Designing a minibinder against a CENP-V/GFA domain-containing protein

The binder covers a target surface made of several strands, nearby loops and a helix near the C-terminus, where hydrophobic side chains lie among charged ones. It has 63 residues and three helices.

Target sequence: MSVDSASYGGDAEIVIHNGKCHCGLVQIAFEAPPDLIFDECNCSICYKLGLIGVDIPASRLIKFEGKEYLKEYTFNKKIAKHWFCDRCGASPLHVPRSNPNGYSIHLRCLDKSTLRSYKIVPFDGENWESTISREKAARDEALQRISNQQ

Starting binder: QEEEELTEEEKKNMKMLKRMLSSGVYSADKVIIYLFRMEEQGTKFSDKFFDKFFSLAKAKLSQ

The predicted pose of the binder on its target:
């Protein structure tokens, strides 16, 4: 059986989404489904930024132009890297703590014409450690349940 | 013992999650976490929904 996206009763649908800062100096494009789920994190930095993002693997970011116009802000353990256009201040993407080898793409900088549907779900990043621990436990329990089926 | 049919909301959510699983952009781990985040926000998932979702996730994980 093919292990590609078609194995679920049809072809996987991937589109190219585009995003940019307000002035256009920073431009990105990435491959993802036209249906996306974004996280709205309530931690201090994300709340102050109004950040609503979706994690993608680095390999799915197919255009990243204008990197030289990005200012970088890091704090605490310096895992997350927050980027801002140095002309207009808008932030199309960052490197999140949750996905440090990839990116988080910011909904509010996207051209929504490629988004057929989306949902915004909260993420309690203010209580990062307990949230991640609870989610890992729930995921591990689900994976064990899947492994034990039949 | 008849299987309970998914609600229309559950069918919509299953379609979205199935597309995410098949896309190659999201790992099954990530999709499972998103499902639980939706539940924490108030989305209702029946036992039948979970059984169907985990069956799909199992097929993906065996690849």

All structures here are computed rather than measured, so read every effect on binding as a prediction. Each trial makes substitutions in the binder and is compared with the reference, the leading design at that point.

1. What do R19→M and Q63→N do, when binder R19 forms a salt bridge with target D35 near the like-charged target R116, and Q63 has no lasting contact? Predicted binding is essentially unchanged, and the reference stays. M19 rests against target P33 and D35, while N63 remains free. Nonpolar contact and relief from repulsion may offset the lost salt bridge.

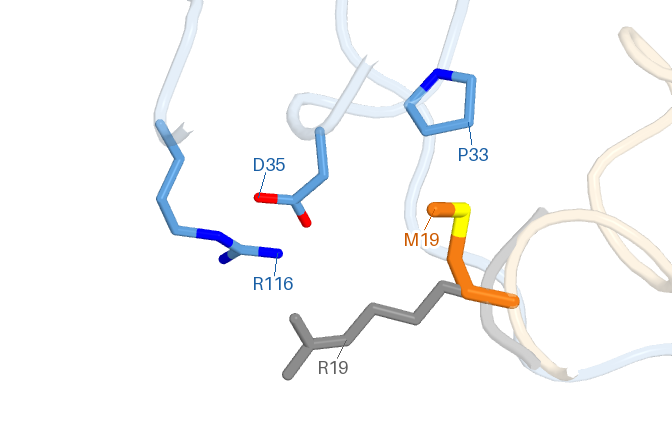
R19→M beside target P33, D35 and R116, with the old side chain gray, the new one orange and target residues blue. Here and below, any dashes link polar atoms that lie close in one sampled model; the description keeps to bonds found in a majority of the models.

2. Binder R37 forms salt bridges with target D39 and E135 and lies against target V121 and F123; binder N13 grazes target K119, and Q63 is free. How do N13→S, R37→H and Q63→E fare? They are predicted to weaken binding and are dropped. The complex cannot be modeled reliably. A shorter, mostly neutral histidine would struggle to bridge both acids, though its effect is not isolated.

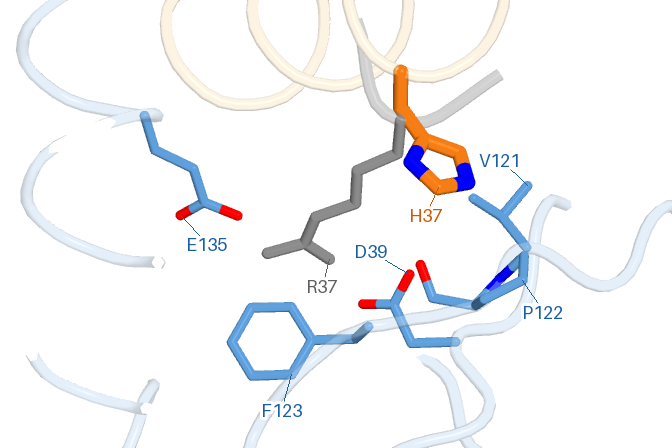
R37→H with target D39, V121, F123 and E135.

3. What follows from S22→N and F54→Y, where binder S22 brushes target Y8 and A12, and F54 sits against target A142, R145 and I146? Predicted binding is much stronger, and this becomes the reference. Y54 keeps the same partners and N22 has none. Elsewhere, binder E9 pairs with target K119, and binder M16 reaches target S117 and Y118. Tyrosine may suit a partly exposed helix surface, but the contacts do not clearly explain so large a gain or say which substitution supplies it.

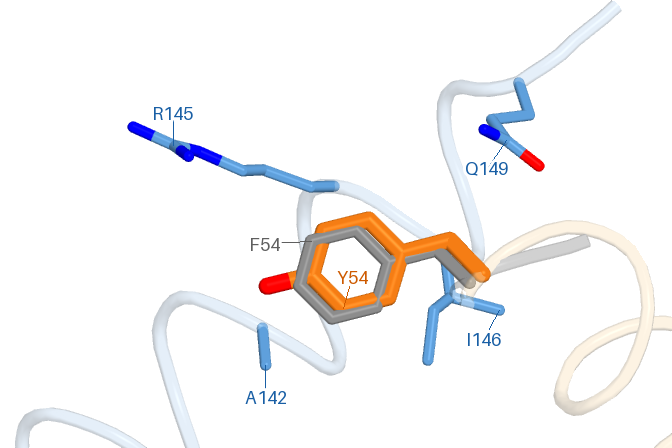
F54→Y with target A142, R145, I146 and Q149.

4. Binder S55 and K58 both hydrogen-bond with target Q149, and K58 also leans on target I146 and Q149. What happens with S55→L and K58→G? The calculation shows no real preference, so the reference stands. L55 only skims target Q149, and G58 only skims target I146. These hydrogen bonds to the target's tail seem to contribute little.

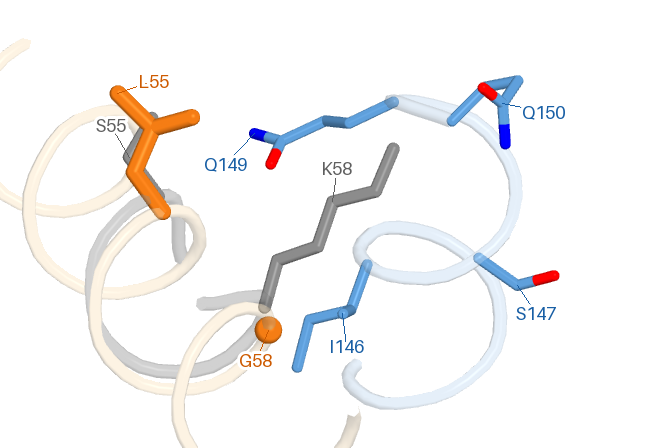
S55→L and K58→G near target I146 and Q149.

5. How does E9→H fare, given the salt bridge between binder E9 and target K119? Predicted binding stays level, and the substitution is not kept. H9 finds no regular partner, while binder F36 shifts from target A142 toward R134 and E135. The salt bridge appears dispensable, perhaps because water competes for both charges.

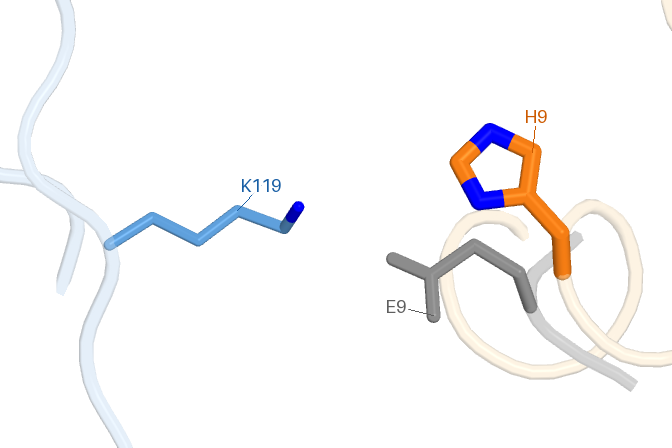
E9→H with target K119.

6. Binder V25 touches target P33 and R60, binder K30 pairs with target D55, and binder F36 covers target A138 and A142. What do V25→N, K30→W and F36→E do? They are predicted to impair binding severely and are discarded. No dependable binding arrangement emerges. Replacing hydrophobic side chains with polar ones while removing a salt bridge plausibly costs too much, but the blame cannot be divided.

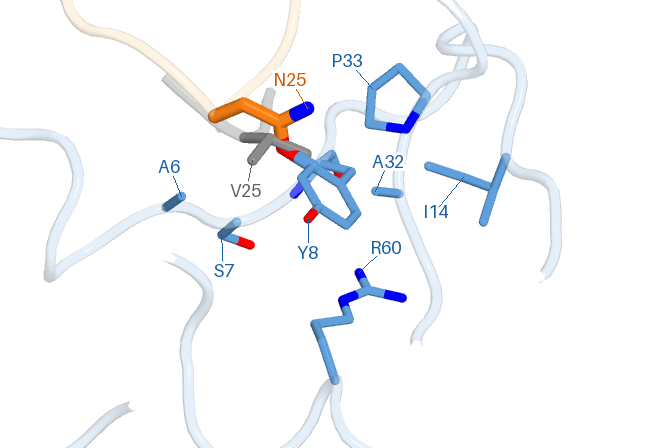
V25→N with target A32, P33 and R60.

7. What is the effect of D29→R and D51→E, when binder D29 lies against target R139 and binder D51 just reaches target Q149? The pair is disfavored by the calculation and set aside. R29 contacts target R139 and L143, placing positive charge beside positive charge, and E51 has no stable partner. Binder M16 and R37 also lose some packing. Repulsion from target R139 is a likely cause, though not an isolated one.

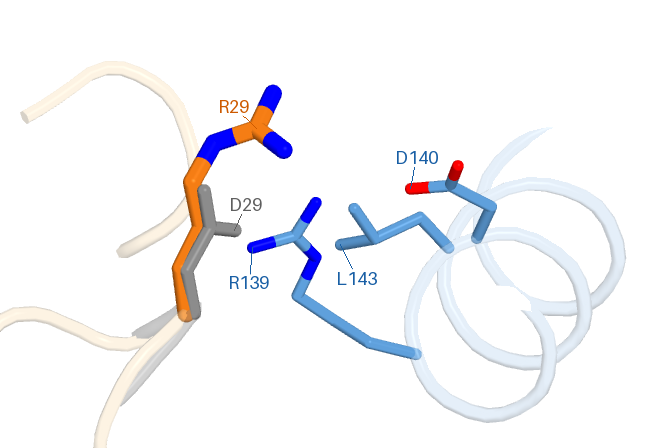
D29→R with target R139, D140 and L143.

8. Binder Y34 rests on target I37, binder R37 bridges target D39 and E135, and binder D51 lightly touches target Q149. How do Y34→F, R37→T and D51→S compare? Predicted binding is far weaker, so the reference holds. The model gives no trustworthy placement. Threonine lacks arginine's reach and charge, a plausible explanation, although the other substitutions may contribute.

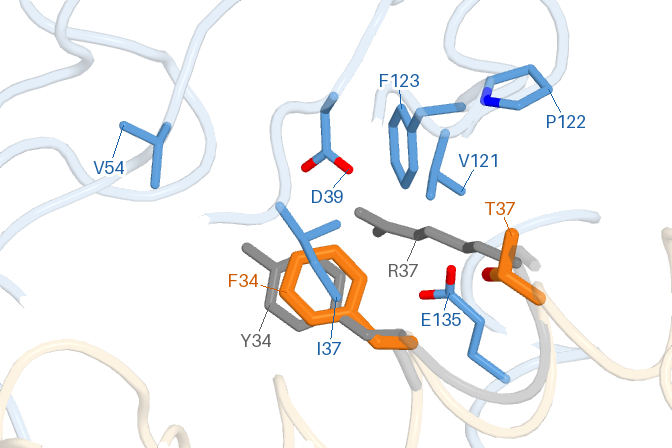
Y34→F and R37→T with target I37, D39, F123 and E135.

9. What about I32→W, R37→F and Q41→W? Binder I32 contacts target R139 and L143, binder R37 holds its salt bridges, and binder Q41 touches target P122 and hydrogen-bonds to the backbone of target I120. The calculation strongly disfavors the set, which is dropped. The binder's position becomes uncertain. The aromatic rings may crowd the interface, and phenylalanine cannot pair with the target's acids.

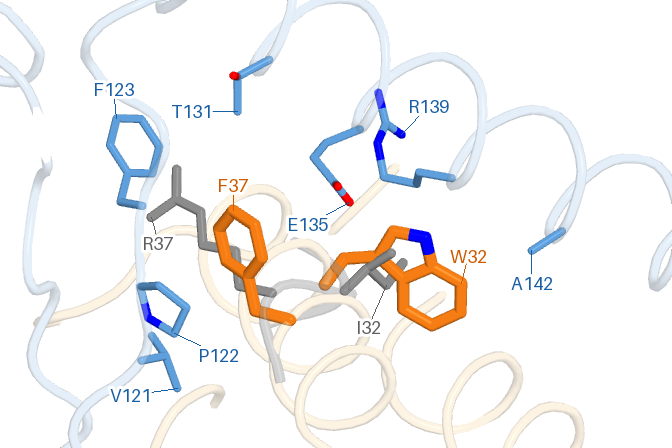
I32→W and R37→F with target V121, F123, E135 and R139.

10. Binder M16 spreads across target D35, I37, S117, Y118 and K119, while binder I33 meets target E135 and R139. What comes of M16→V and I33→K? Together they are predicted to weaken binding greatly, and neither is kept. No convincing complex forms in the model. Valine may be too short for its patch, and lysine may be repelled by target R139.

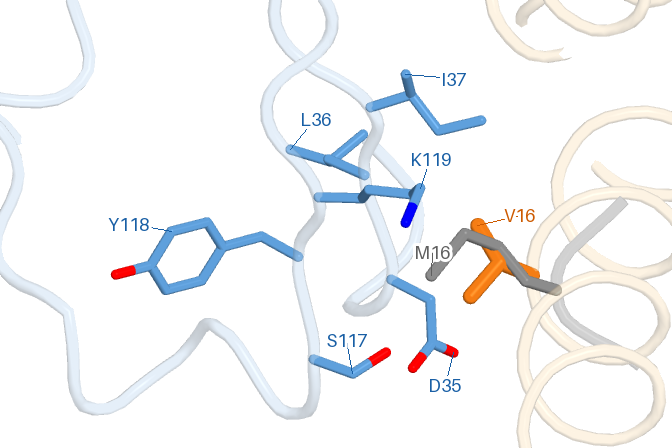
M16→V with target D35, I37, S117, Y118 and K119.

11. What does I33→S do by itself, where binder I33 lies along target E135 and R139? It is predicted to impair binding, leaving the reference in place. S33 makes only glancing contact with target E135, and binder E9 loses its salt bridge. Isoleucine probably covers the nonpolar stems of these charged target residues, which serine is too small to do.

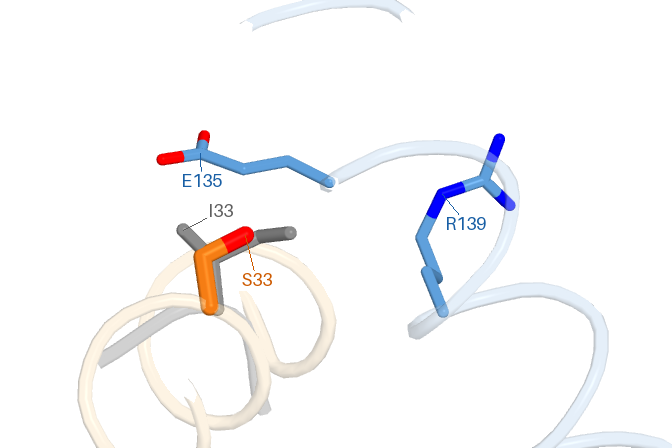
I33→S with target E135 and R139.

12. How does Q41→S fare, when binder Q41 hydrogen-bonds to the backbone of target I120 and touches target P122? It is predicted to strengthen binding and joins the reference. S41 keeps the proline contact without the hydrogen bond. Binder Y26 gains a hydrogen bond to the backbone of target D55, binder F36 moves toward target R134 and E135, and the binder's E9 salt bridge disappears. A smaller side chain may let the binder settle more comfortably.

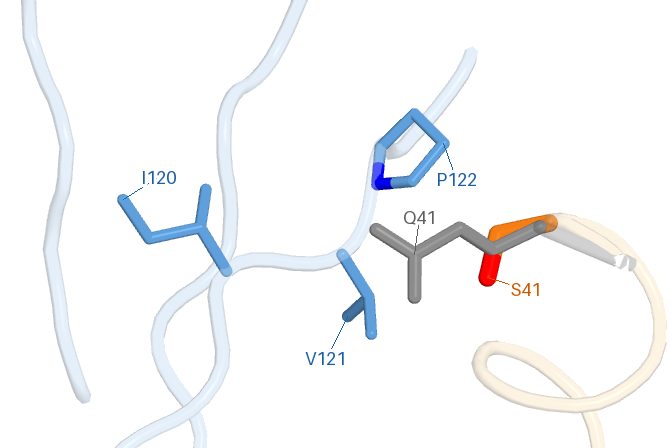
Q41→S with target I120, V121 and P122.

13. Binder M16 spans target D35, I37 and S117 through K119, and binder M20 touches target I37. What results from M16→L and M20→Q? The calculation favors the pair, and both carry forward. L16 retains target D35, I37 and K119, while Q20 hydrogen-bonds to the backbone of target D35. Leucine may preserve the essential packing while glutamine satisfies an exposed backbone group, but their contributions are not separated.

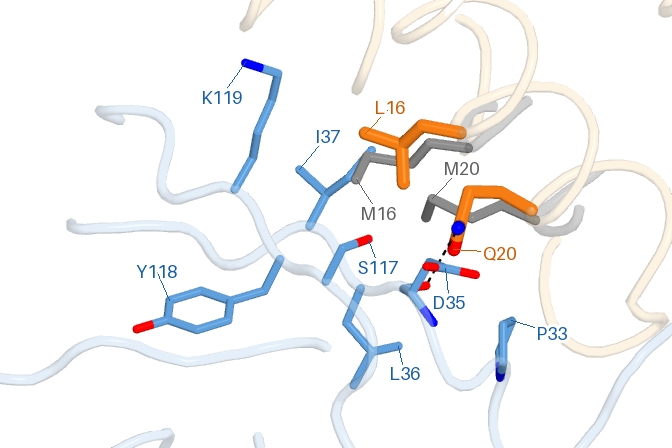
M16→L and M20→Q with target D35, I37 and K119.

14. What do L16→M, K18→L and S41→Q do, with binder L16 against target D35, I37 and K119, binder K18 free, and binder S41 on target P122? Predicted binding is much weaker, and the reference is retained. M16 loses target D35, and Q41 touches target P122 without recovering its earlier hydrogen bond. L18 and binder L6, M14 and K15 gather around target Y8, while binder G24 loses its hydrogen bond to target R60. Undoing earlier substitutions may hurt, and the new contacts may pull the first helix out of position.

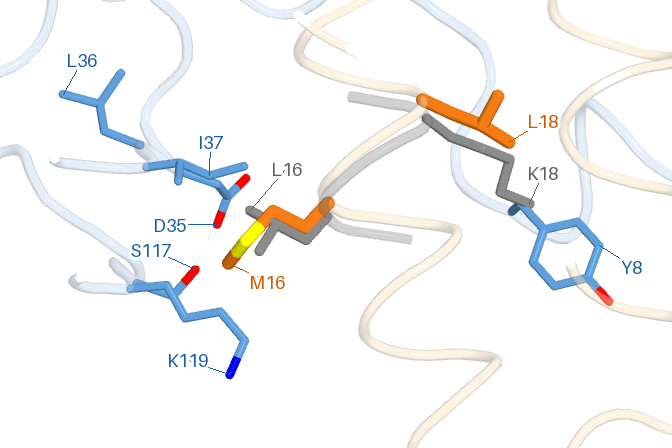
L16→M and K18→L with target Y8, D35, I37 and K119.

15. Binder R19 pairs with target D35 near target R116, binder D29 touches target R139, and binder F50 has no regular target partner. How do R19→I, D29→E and F50→L fare? They are predicted to improve binding, giving a new reference. I19 lies against target P33 and D35, E29 reaches target L143 as well as R139, and L50 stays off the target. Glutamate's extra length may help. Methionine made similar contacts at binder position 19 in trial 1 without a net gain, so isoleucine cannot simply take the credit.

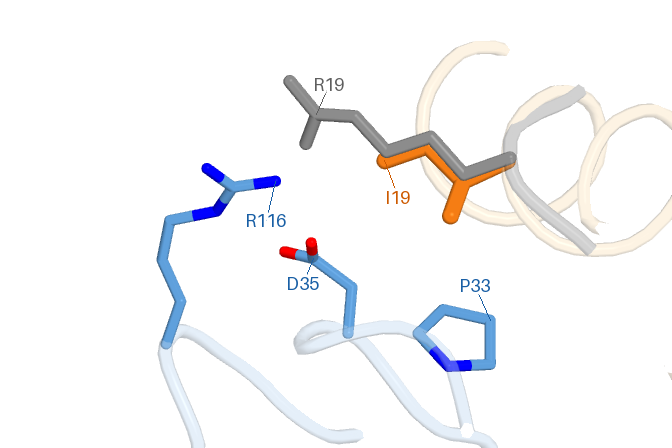
R19→I with target P33, D35 and R116.

16. What follows from A28→P, F36→Y and T43→I, where binder A28 is free, F36 contacts target R134, E135 and A138, and T43 grazes target K119? Predicted binding hardly moves, and the reference stays. P28 remains free, Y36 keeps the same partners, and I43 rests on target K119. Added packing along the binder's second helix may be canceled by the loss of binder E40's salt bridge with target R134 and of hydrogen bonds to target Q149.

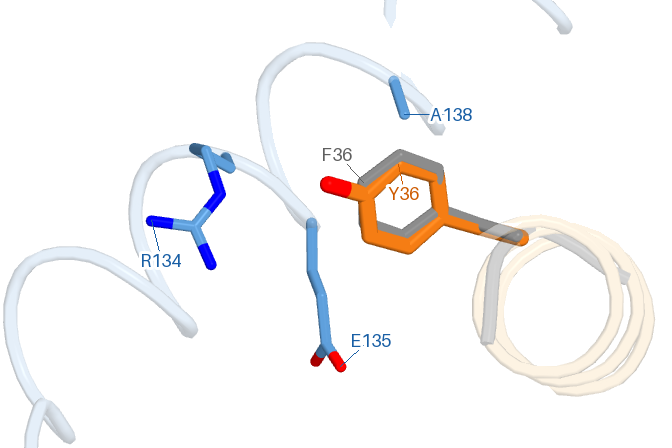
F36→Y with target R134, E135 and A138.

The best design comes from trial 15 and carries M16→L, R19→I, M20→Q, S22→N, D29→E, Q41→S, F50→L and F54→Y. Its interface is modeled with confidence, and its predicted binding is much stronger than that of the starting binder.

Final binder: QEEEELTEEEKKNMKLLKIQLNSGVYSAEKVIIYLFRMEESGTKFSDKFLDKFYSLAKAKLSQ

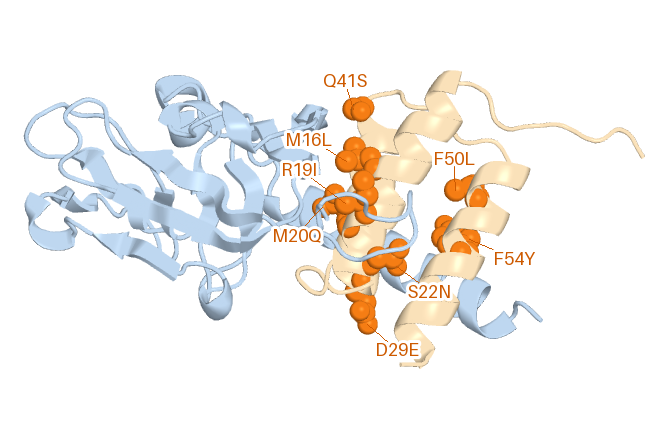
The final complex, with the target pale blue, the binder pale orange and side chains that differ from the start as orange spheres.

The predictions favor a binder whose second helix carries the center of the interface: arginine at 37 between target D39 and E135, a hydrophobic side chain such as isoleucine at 33, an aromatic ring at 36 over target A138, and a small residue at 41 beside target P122. The preferences at 33 and 41 rest on single substitutions; the others are inferred from combinations.

Around that center, they favor binder L16 on target I37, binder Q20 at the backbone of target D35, an acid at binder position 29 near target R139, and binder Y54 against target A142, R145 and I146. The binder's E9 salt bridge and its hydrogen bonds to target Q149 appear optional. The calculations argue against replacing binder R37, putting positive charge near target R139, stripping hydrophobic cover from the target helix, or loading the binder's second helix with bulky rings.